# Mutating an antibody against an aromatic patch of a Perkinsus protein

This antibody Fv covers a compact, largely helical surface rich in aromatic side chains. The surface belongs to an immunoglobulin super DCC subclass member from *Perkinsus olseni*, and the sequence shown may be one domain of that protein.

Target: MQMRFFANFFLMTLLVVVDGTCSEAEKEKITGKLFPNFLYKCSLAAKLDTSAIAPCLEGPCQISSKCANCFNDFGACASKNCGWLCFWHGTLSSTCKDCVANACNAPLLRCTGLTKPLSAPTAEGDRCI

Starting antibody: VH: QVQLQESGPGLVKPSETLSLTCTVSGFSVSGYFLHWVRQAPGKGLEWLGVIFPNGQTYYNTPFTSRLTISVDTSKNQFSLKLSSVTAADTAVYYCARSYLDDGLHWGQGTLVTVSS VL: EIVLTQSPDFQSVTPKEKVTITCRASQSVRNFLHWYQQKPDQSPKLLIKHATTLESGIPSRFSGSGSGTDFTLTINSLEAEDAATYYCQQTLSSPITFGQGTKLEIK

Predicted starting complex, target first:
């Protein structure tokens, strides 16, 4: 009995290993403390052209264009679903952050292969790593 | 001193385009959210839409196919175009500004009558 | 679209009395609710922003309260110049919407 675990127990301990476009090394770089604020800086610099986000990340974060492109999609999702809430109330407002998390975190986790959402930005950051 | 002033034709024929300009002083249009609101005679307030500092526009649902709001930063002005007007578009038209989700500060209003 | 319903539609009141006007939202607008005064043949004037914050230059006899779906504008010790139509407005969500208005007359 003690040597046999229920499938539910092992499924719980093996949960959330998702095969995405970011390698394990790239996941380490995008989960660092500085990444959310650097992503925010790249997003502001891109303005309404969300395709400019990935090129802004690639060098400073040392990630491939394939992994970085997930953040183009994230920016497009935020603009499409949350534009009023983010630009009307402010891009750092709780109203904006809640909308972006609710609408866009799940697609970002699927694209990157991350198992946890990224932290919300608190300011612009100058460094990715 | 902050001021907003609407200008344009007071009479517009049905099916034509209603065109108004808001001239502002005491602030720059590029830093604010710029709105149009109207009020039919004896009726309540109806929000038409807004243009954001970043150029994005949001229009009230009945107007999405007929309304254009635009900004001329060199003249410190913004404008309204409402196409295919009918008698139902007769109203006092107000321009207004806000900073983010703050309340509106209104212009003087101008009556536009749609009549043959 | 968020509908704002004001009550009453019309009220006739004696000077020096306390007046209460309500605004009910069809869903929560948090504190993103504003109050305007419109006198005859004039543009609306902002009185209260974000449910409770008195706009600069507005007399202290005006106050606002509430959050979520139920909001109140109060005029303590009404003055003759307060005869106007009052509107609530929500700015949480597009489209921005107004209440239908409350007309206040002095007896």
């Amino acid at each position: 009995m003690q040597m046999r675990f229920f499938a539910n127990f092992f499924l719980m301990t093996l949960l959330v290993v998702v095969d995405g476009t970011c390698s394990e090394a790239e996941k380490e770089k995008i989960t660092g403390k500085l990444f959310p604020n650097f992503l925010y800086k790249c997003s502001l610099a891109a303005k309404l052209d969300t395709s400019a986000i990935a090129p802004c990340l690639e060098g400073p974060c040392q990630i491939s264009s394939k992994c970085a492109n997930c953040f183009n999609d994230f920016g497009a999702c935020a603009s499409k679903n949350c534009g009023w809430l983010c630009f009307w109330h402010g891009t750092l407002s709780s109203t904006c952050k809640d909308c972006v998390a609710n609408a866009c975190n799940a697609p970002l986790l699927r694209c990157t292969g991350l198992t946890k959402p990224l932290s919300a930005p608190t300011a612009e950051g100058d460094r990715c790593i | 001193q902050v001021q907003l002033q609407e200008s344009g034709p007071g009479l517009v024929k049905p099916s034509e385009t209603l065109s108004l300009t808001c001239t502002v002083s005491g602030f720059s249009v590029s830093g604010y959210f710029l709105h149009w609101v109207r009020q039919a005679p004896g009726k309540g307030l109806e929000w038409l839409g807004v243009i954001f500092p970043n150029g994005q526009t949001y229009y009230n649902t009945p107007f999405t196919s007929r309304l254009t709001i635009s900004v001329d930063t060199s003249k410190n002005q913004f404008s309204l175009k409402l196409s295919s007007v009918t008698a139902a578009d007769t109203a006092v038209y107000y321009c207004a500004r806000s900073y983010l989700d703050d309340g509106l500060h209104w212009g003087q209003g101008t009556l536009v009558t749609v009549s043959s | 679209e968020i509908v704002l319903t004001q009550s009453p539609d019309f009220q006739s009141v004696t000077p020096k009395e306390k007046v209460t006007i309500t605004c009910r939202a069809s869903q929560s607008v948090r504190n993103f609710l504003h109050w305007y005064q419109q006198k005859p043949d004039q543009s609306p004037k902002l009185l209260i922003k974000h449910a409770t914050t008195l706009e600069s230059g507005i007399p202290s006899r005006f106050s606002g309260s509430g959050s979520g779906t139920d909001f109140t504008l109060t005029i303590n010790s009404l003055e003759a110049e307060d005869a106007a139509t009052y509107y609530c407005q929500q700015t949480l969500s597009s489209p921005i919407t107004f209440g239908q208005g409350t007309k206040l007359e002095i007896k």

All structures and changes in binding described here are computed, not measured. Antibody residues carry H: (heavy) or L: (light), target residues have no prefix, and numbering is sequential along each chain. Each mutant is made from the best design so far, the incumbent, and compared with it.

## 1. H:F52M + L:F32A

H:F52 in CDR-H2 rests against W84, F87 and W88, while L:F32 in CDR-L1 touches H89. Under these mutations, predicted affinity moves downward. No reliable pose emerges, but removing aromatic rings plausibly costs packing against this ring-rich surface.

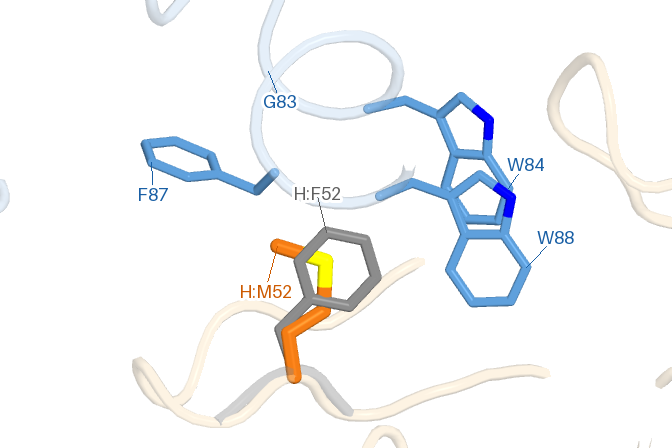
H:F52M is overlaid on the earlier pose near G83, W84, F87 and W88, with the old side chain gray, the new orange and the target blue. The close-ups each come from a single predicted structure, whose polar contacts are dashed; the text counts only contacts that most of the models share.

## 2. H:F33W + H:Y58W + L:T91H

H:F33 in CDR-H1 contacts F87 and W88. H:Y58 in CDR-H2 touches W84 and hydrogen-bonds to its backbone, while L:T91 in CDR-L3 meets W88 through packing and a backbone hydrogen bond. Predicted affinity for this mutant goes down. Its pose is uncertain, though the larger side chains may crowd the site.

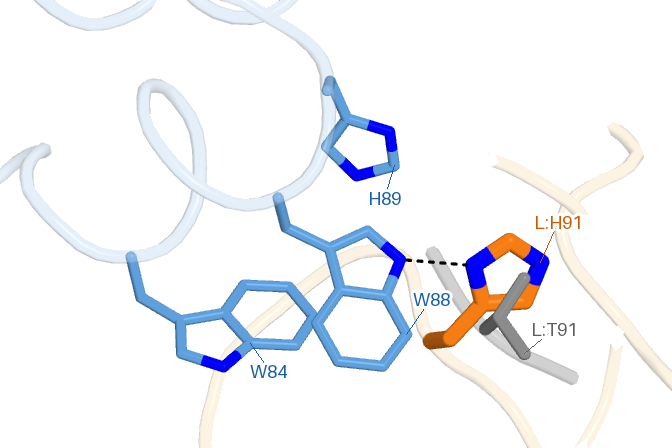
L:T91H is shown with W84, W88 and H89.

## 3. H:D101S + L:S93T + L:S94P

H:D101 in CDR-H3 lies against W88 and H89, hydrogen-bonding to H89 and, backbone to backbone, to W88. In CDR-L3, L:S93 grazes W84 and L:S94 packs against it. With these mutations, modelled binding comes out far stronger, and this mutant becomes the incumbent.

H:S101 keeps the aspartate's contacts without its charge. L:P94 packs against both W84 and W88, which L:T93 only brushes. H:L100 gains contact with H89 and G90, while packing is lost between H:F33 and F87, and from H:H35 and L:T91 to W88. Serine may be cheaper to bury, and proline may offer a rigid nonpolar face, but their contributions cannot be separated.

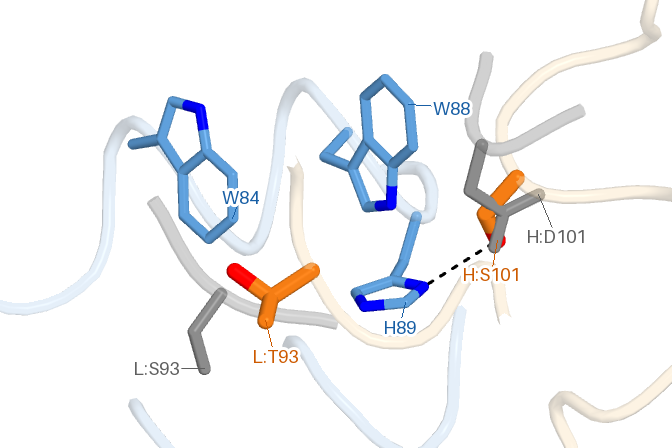
H:D101S and L:S93T are shown with W84, W88 and H89.

## 4. H:F52L + L:T91I

In the new incumbent, H:F52 touches F87 and W88, and the backbone of L:T91 hydrogen-bonds to W88. With this pair in place, the target is predicted to be engaged far worse. The pose is unresolved; leucine may match the target's rings less well than phenylalanine does.

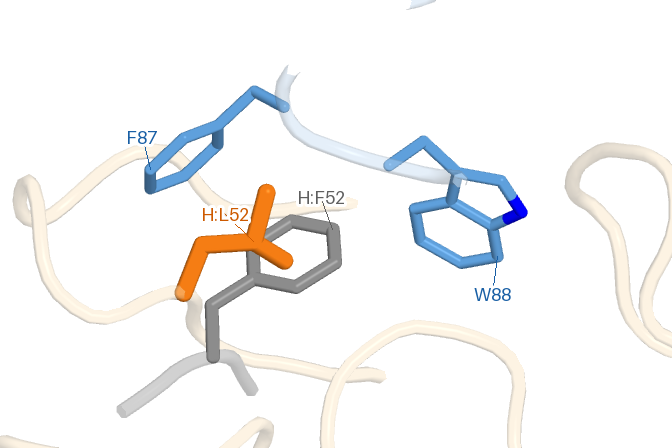
H:F52L is shown with F87 and W88.

## 5. H:F52L + H:S101I + L:L92T

H:F52 sits against F87 and W88, H:S101 hydrogen-bonds to W88 and H89, and the backbone of L:L92 in CDR-L3 bonds to H89. This mutant loses a great deal of predicted affinity. There is no dependable pose, but isoleucine lacks the hydroxyl that serine can offer H89.

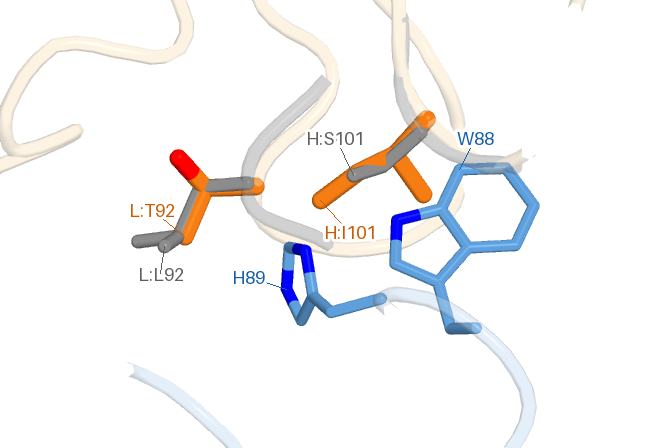
H:S101I and L:L92T are overlaid on the earlier pose beside W88 and H89.

## 6. H:F52L + H:S101F + L:P94V

All three original residues touch W88, with H:F52 also meeting F87, H:S101 meeting H89 and L:P94 meeting W84. Introduce these mutations and you get a steep decline in computed binding. The antibody cannot be placed reliably, so a disrupted fit around W88 is only a guess.

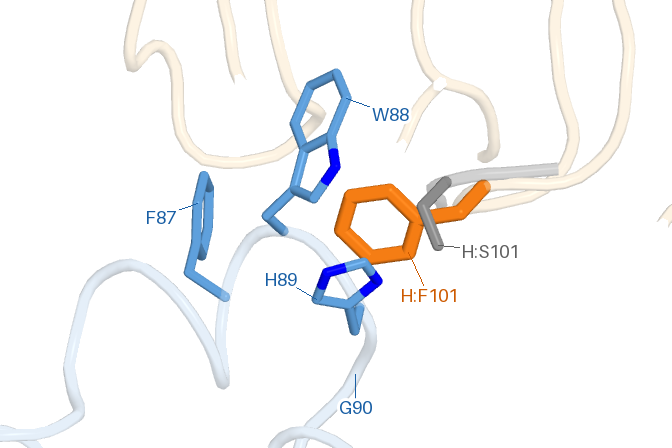
H:S101F is overlaid on the earlier pose beside F87, W88, H89 and G90.

## 7. H:G31S + L:F32Y

H:G31 in CDR-H1 has no persistent target contact, and L:F32 leans on H89. Under this pair, predicted affinity moves upward, and both mutations are carried forward.

L:Y32 packs against and hydrogen-bonds to both H89 and T95, and nearby L:R30 gains packing against T95. H:S31 still makes no lasting contact. Tyrosine is therefore the likelier contributor, keeping the ring while adding a hydroxyl for polar neighbours, although it is not tested alone.

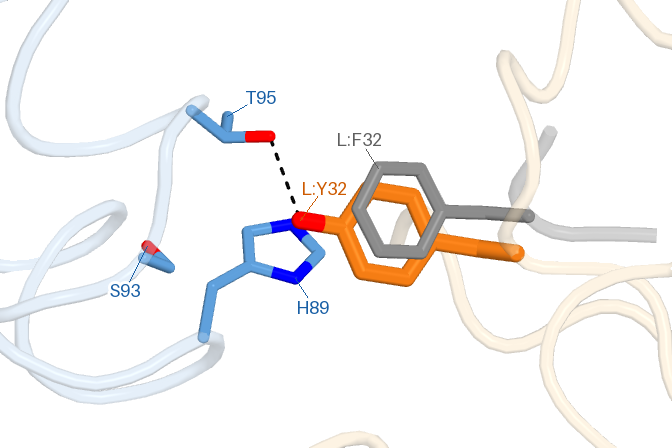
L:F32Y is shown with H89, S93 and T95.

## 8. H:F52N + H:Y58A + L:L92I

H:F52 now spans W84, F87 and W88, H:Y58 touches W84, and the L:L92 backbone bonds to W88 and H89. Predicted affinity for this mutant goes down sharply.

H:N52 reaches only F87, H:A58 still touches W84, and L:I92 keeps only the H89 bond. L:R30 also loses its T95 packing. H:P53 and H:N54 pick up F87, apparently too little to replace the aromatic coverage.

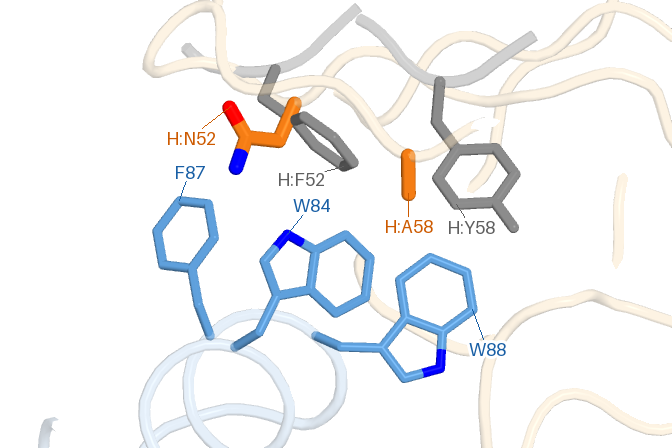
H:F52N and H:Y58A are shown with W84, F87 and W88.

## 9. H:D102G + H:G103P

Neither of these CDR-H3 residues touches the target consistently. With both mutated, modelled binding comes out stronger, giving a new incumbent. The replacements make no steady contact either, so contacts do not explain the gain. Glycine and proline might favor a loop shape that positions H:L100 and H:S101.

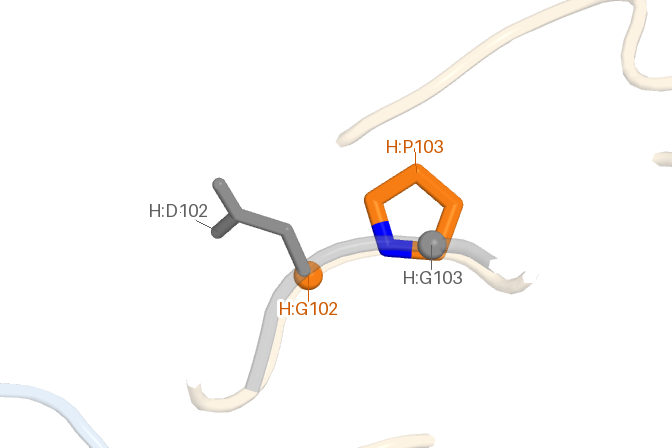
H:D102G and H:G103P are shown with no target residue close enough to draw.

## 10. H:F33Y + H:F52M + L:R30N

H:F33 touches W88, and H:F52 covers W84, F87 and W88. L:R30 in CDR-L1 packs against T95, hydrogen-bonds to it and forms a salt bridge with D98. With these mutations in place, predicted engagement is far worse than the incumbent's.

The pose shifts. H:Y33 adds a hydrogen bond to the F87 backbone, but H:M52 loses W84 and L:N30 holds no stable contact. Short, neutral asparagine cannot form the salt bridge, which probably contributes.

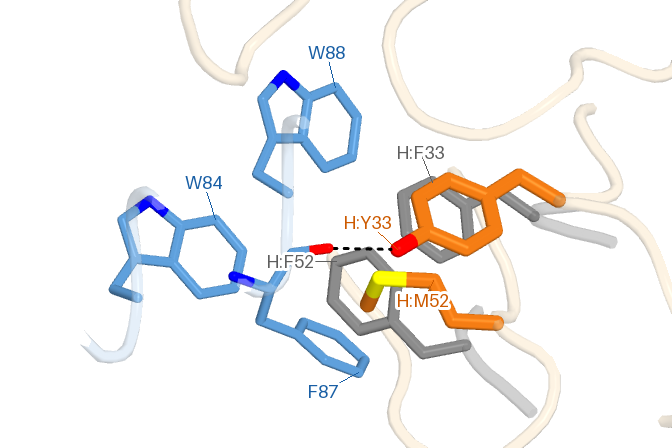
H:F52M and H:F33Y are shown with W84, F87 and W88.

## 11. H:L100P + H:S101D

In CDR-H3, H:L100 covers H89 and G90, and H:S101 bonds to W88 and H89. This mutant loses much of its predicted affinity. No trustworthy pose results. Proline may distort the backbone that pairs with W88, and aspartate returns a charge beside the rings.

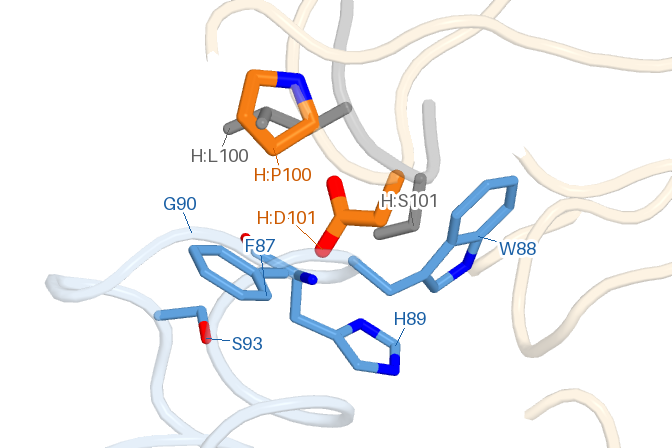
H:S101D and H:L100P are shown with F87, W88, H89, G90 and S93.

## 12. H:S101Y + L:Y32H

Both original residues hydrogen-bond to H89, with H:S101 also holding W88 and L:Y32 holding T95. Introduce this pair and you get a large decline in computed binding. The geometry is uncertain, but tyrosine may overfill the serine's space, and histidine may fall short of T95.

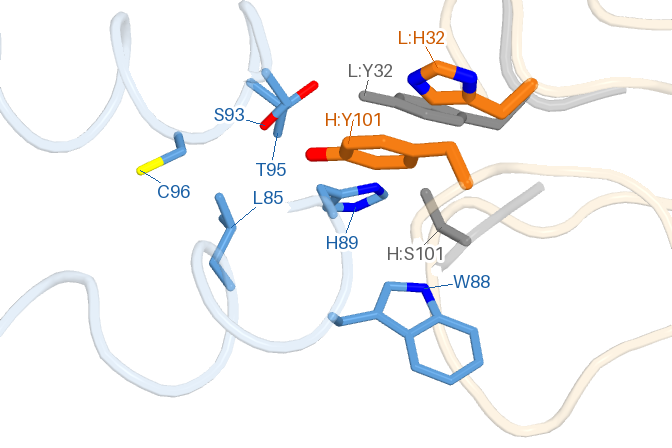
H:S101Y and L:Y32H are overlaid on the earlier pose near W88, H89 and T95.

## 13. H:F52Y + L:L92R

H:F52 contacts W84, F87 and W88, while the L:L92 backbone bonds to W88 and H89. Under these mutations, predicted affinity moves downward. H:Y52 keeps F87 and W88, but both it and H:Y58 lose W84, and L:R92 bonds only to H89. Even an added hydroxyl may disturb this fit, though arginine could be responsible.

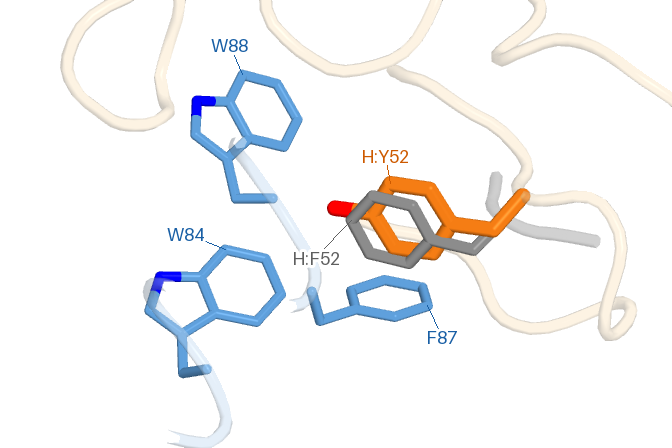
H:F52Y is shown with W84, F87 and W88.

## 14. H:F52W + L:T91Y

H:F52 lies across W84, F87 and W88, and the L:T91 backbone bonds to W88. Predicted affinity for this mutant goes down steeply.

L:Y91 keeps the backbone bond, but H:W52 retains only W84 and F87. H89 loses its packing with H:L100 and its hydrogen bond with L:Y32, and T95 loses its packing with L:R30. The extra bulk may push neighbouring loops out of position.

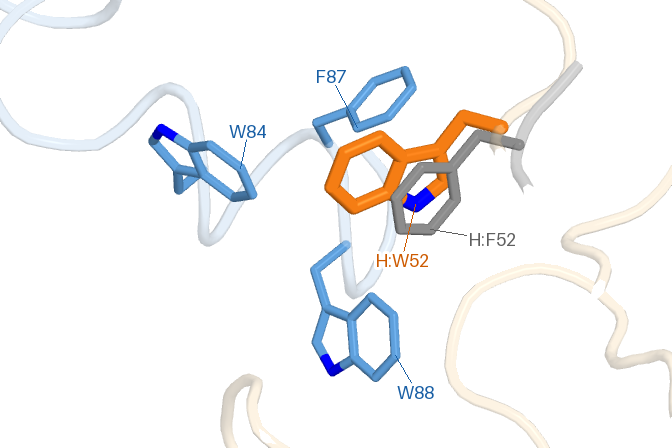
H:F52W is shown with W84, F87 and W88.

## 15. H:F33Y + H:S101D + L:P94S

All three original residues contact W88, with H:S101 also bonding to H89 and L:P94 touching W84. With these mutations, modelled binding comes out far weaker than the incumbent's.

H:D101 keeps serine's contacts, and H:Y33 gains packing against F87 and a bond to its backbone. H:H35, H:N54 and H:Y58 also gain interactions. However, L:S94 loses W88, H:L100 loses H89, and L:R30 loses its salt bridge and T95 packing. Reversing two mutations from mutant 3 seems to outweigh the new contacts, although H:F33Y may share the cost.

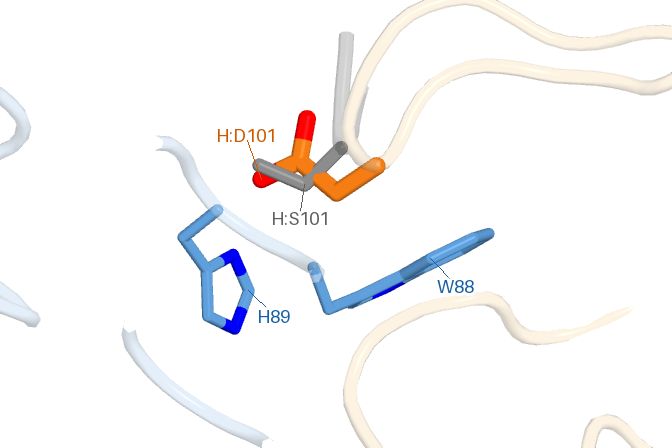
H:S101D is shown with W88 and H89.

## 16. H:F33R + H:F52N + H:S101R

H:F33, H:F52 and H:S101 all pack around W88. With these replacements in place, the target is predicted to be engaged far worse. No convincing pose is found; long, charged arginines and a polar asparagine probably make poor surroundings for tryptophan here.

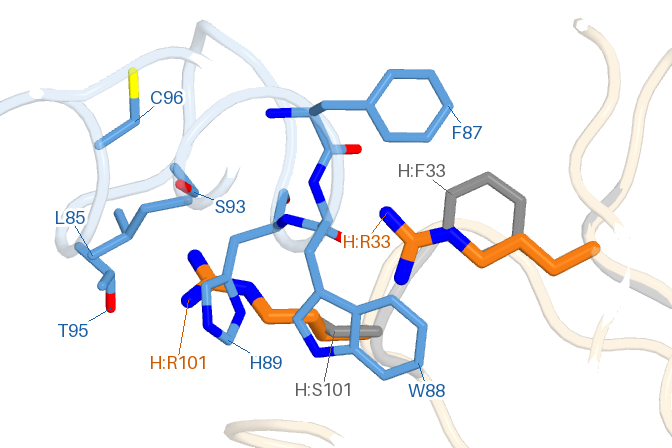
H:S101R and H:F33R are overlaid on the earlier pose near F87, W88 and H89.

## 17. H:L100Q + L:I96Y

H:L100 rests on H89 and G90, and L:I96 in CDR-L3 touches W88. Introduce this pair and you get a large decline in predicted binding.

H:Q100 keeps only H89, while L:Y96 still meets W88. H:Y58 loses W84, and L:R30 gains a hydrogen bond to the target's S94. Polar glutamine and bulkier tyrosine may fit less snugly than the aliphatic residues they replace.

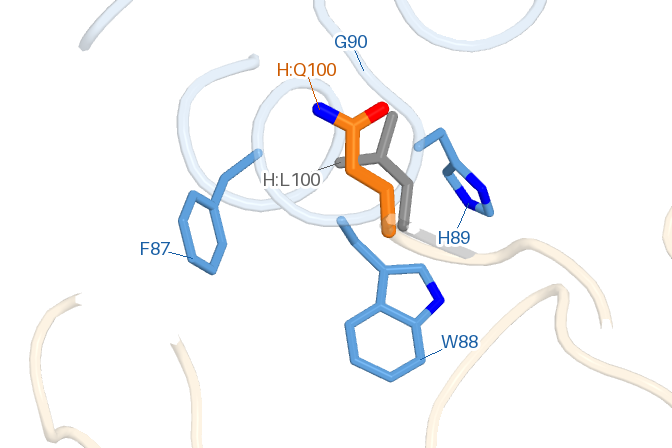
H:L100Q is shown with F87, W88, H89 and G90.

## What the predictions favor

The best design is mutant 9, which carries H:G31S + H:D101S + H:D102G + H:G103P + L:F32Y + L:S93T + L:S94P. It is predicted to bind far better than the starting antibody, and its interface is modelled with confidence.

Final antibody: VH: QVQLQESGPGLVKPSETLSLTCTVSGFSVSSYFLHWVRQAPGKGLEWLGVIFPNGQTYYNTPFTSRLTISVDTSKNQFSLKLSSVTAADTAVYYCARSYLSGPLHWGQGTLVTVSS VL: EIVLTQSPDFQSVTPKEKVTITCRASQSVRNYLHWYQQKPDQSPKLLIKHATTLESGIPSRFSGSGSGTDFTLTINSLEAEDAATYYCQQTLTPPITFGQGTKLEIK

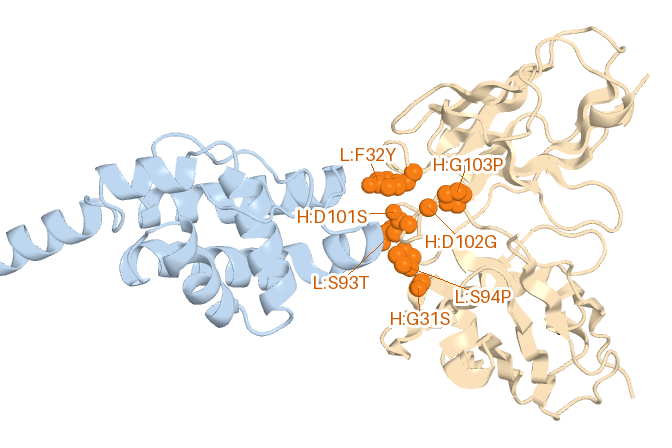
The final complex shows the target in pale blue and the antibody in pale orange, with side chains that differ from the start as orange spheres.

The predictions favor a close, nonpolar fit around W84, F87 and W88. This comes from phenylalanines at H:33 and H:52, tyrosine at H:58, proline at L:94 and isoleucine at L:96. Backbone hydrogen bonds from H:S101, L:T91 and L:L92 further anchor W88.

Around H89, they favor leucine at H:100 and a small, neutral serine at H:101, followed by glycine and proline. At the polar edge, they favor tyrosine at L:32 to link H89 with T95, and arginine at L:30 to reach T95 and D98.

The changes to avoid, on this evidence, are replacing H:F52, putting charge or bulk at H:101, enlarging L:T91 and giving up L:R30. Every mutant combines several mutations, so these preferences for single positions remain inferences.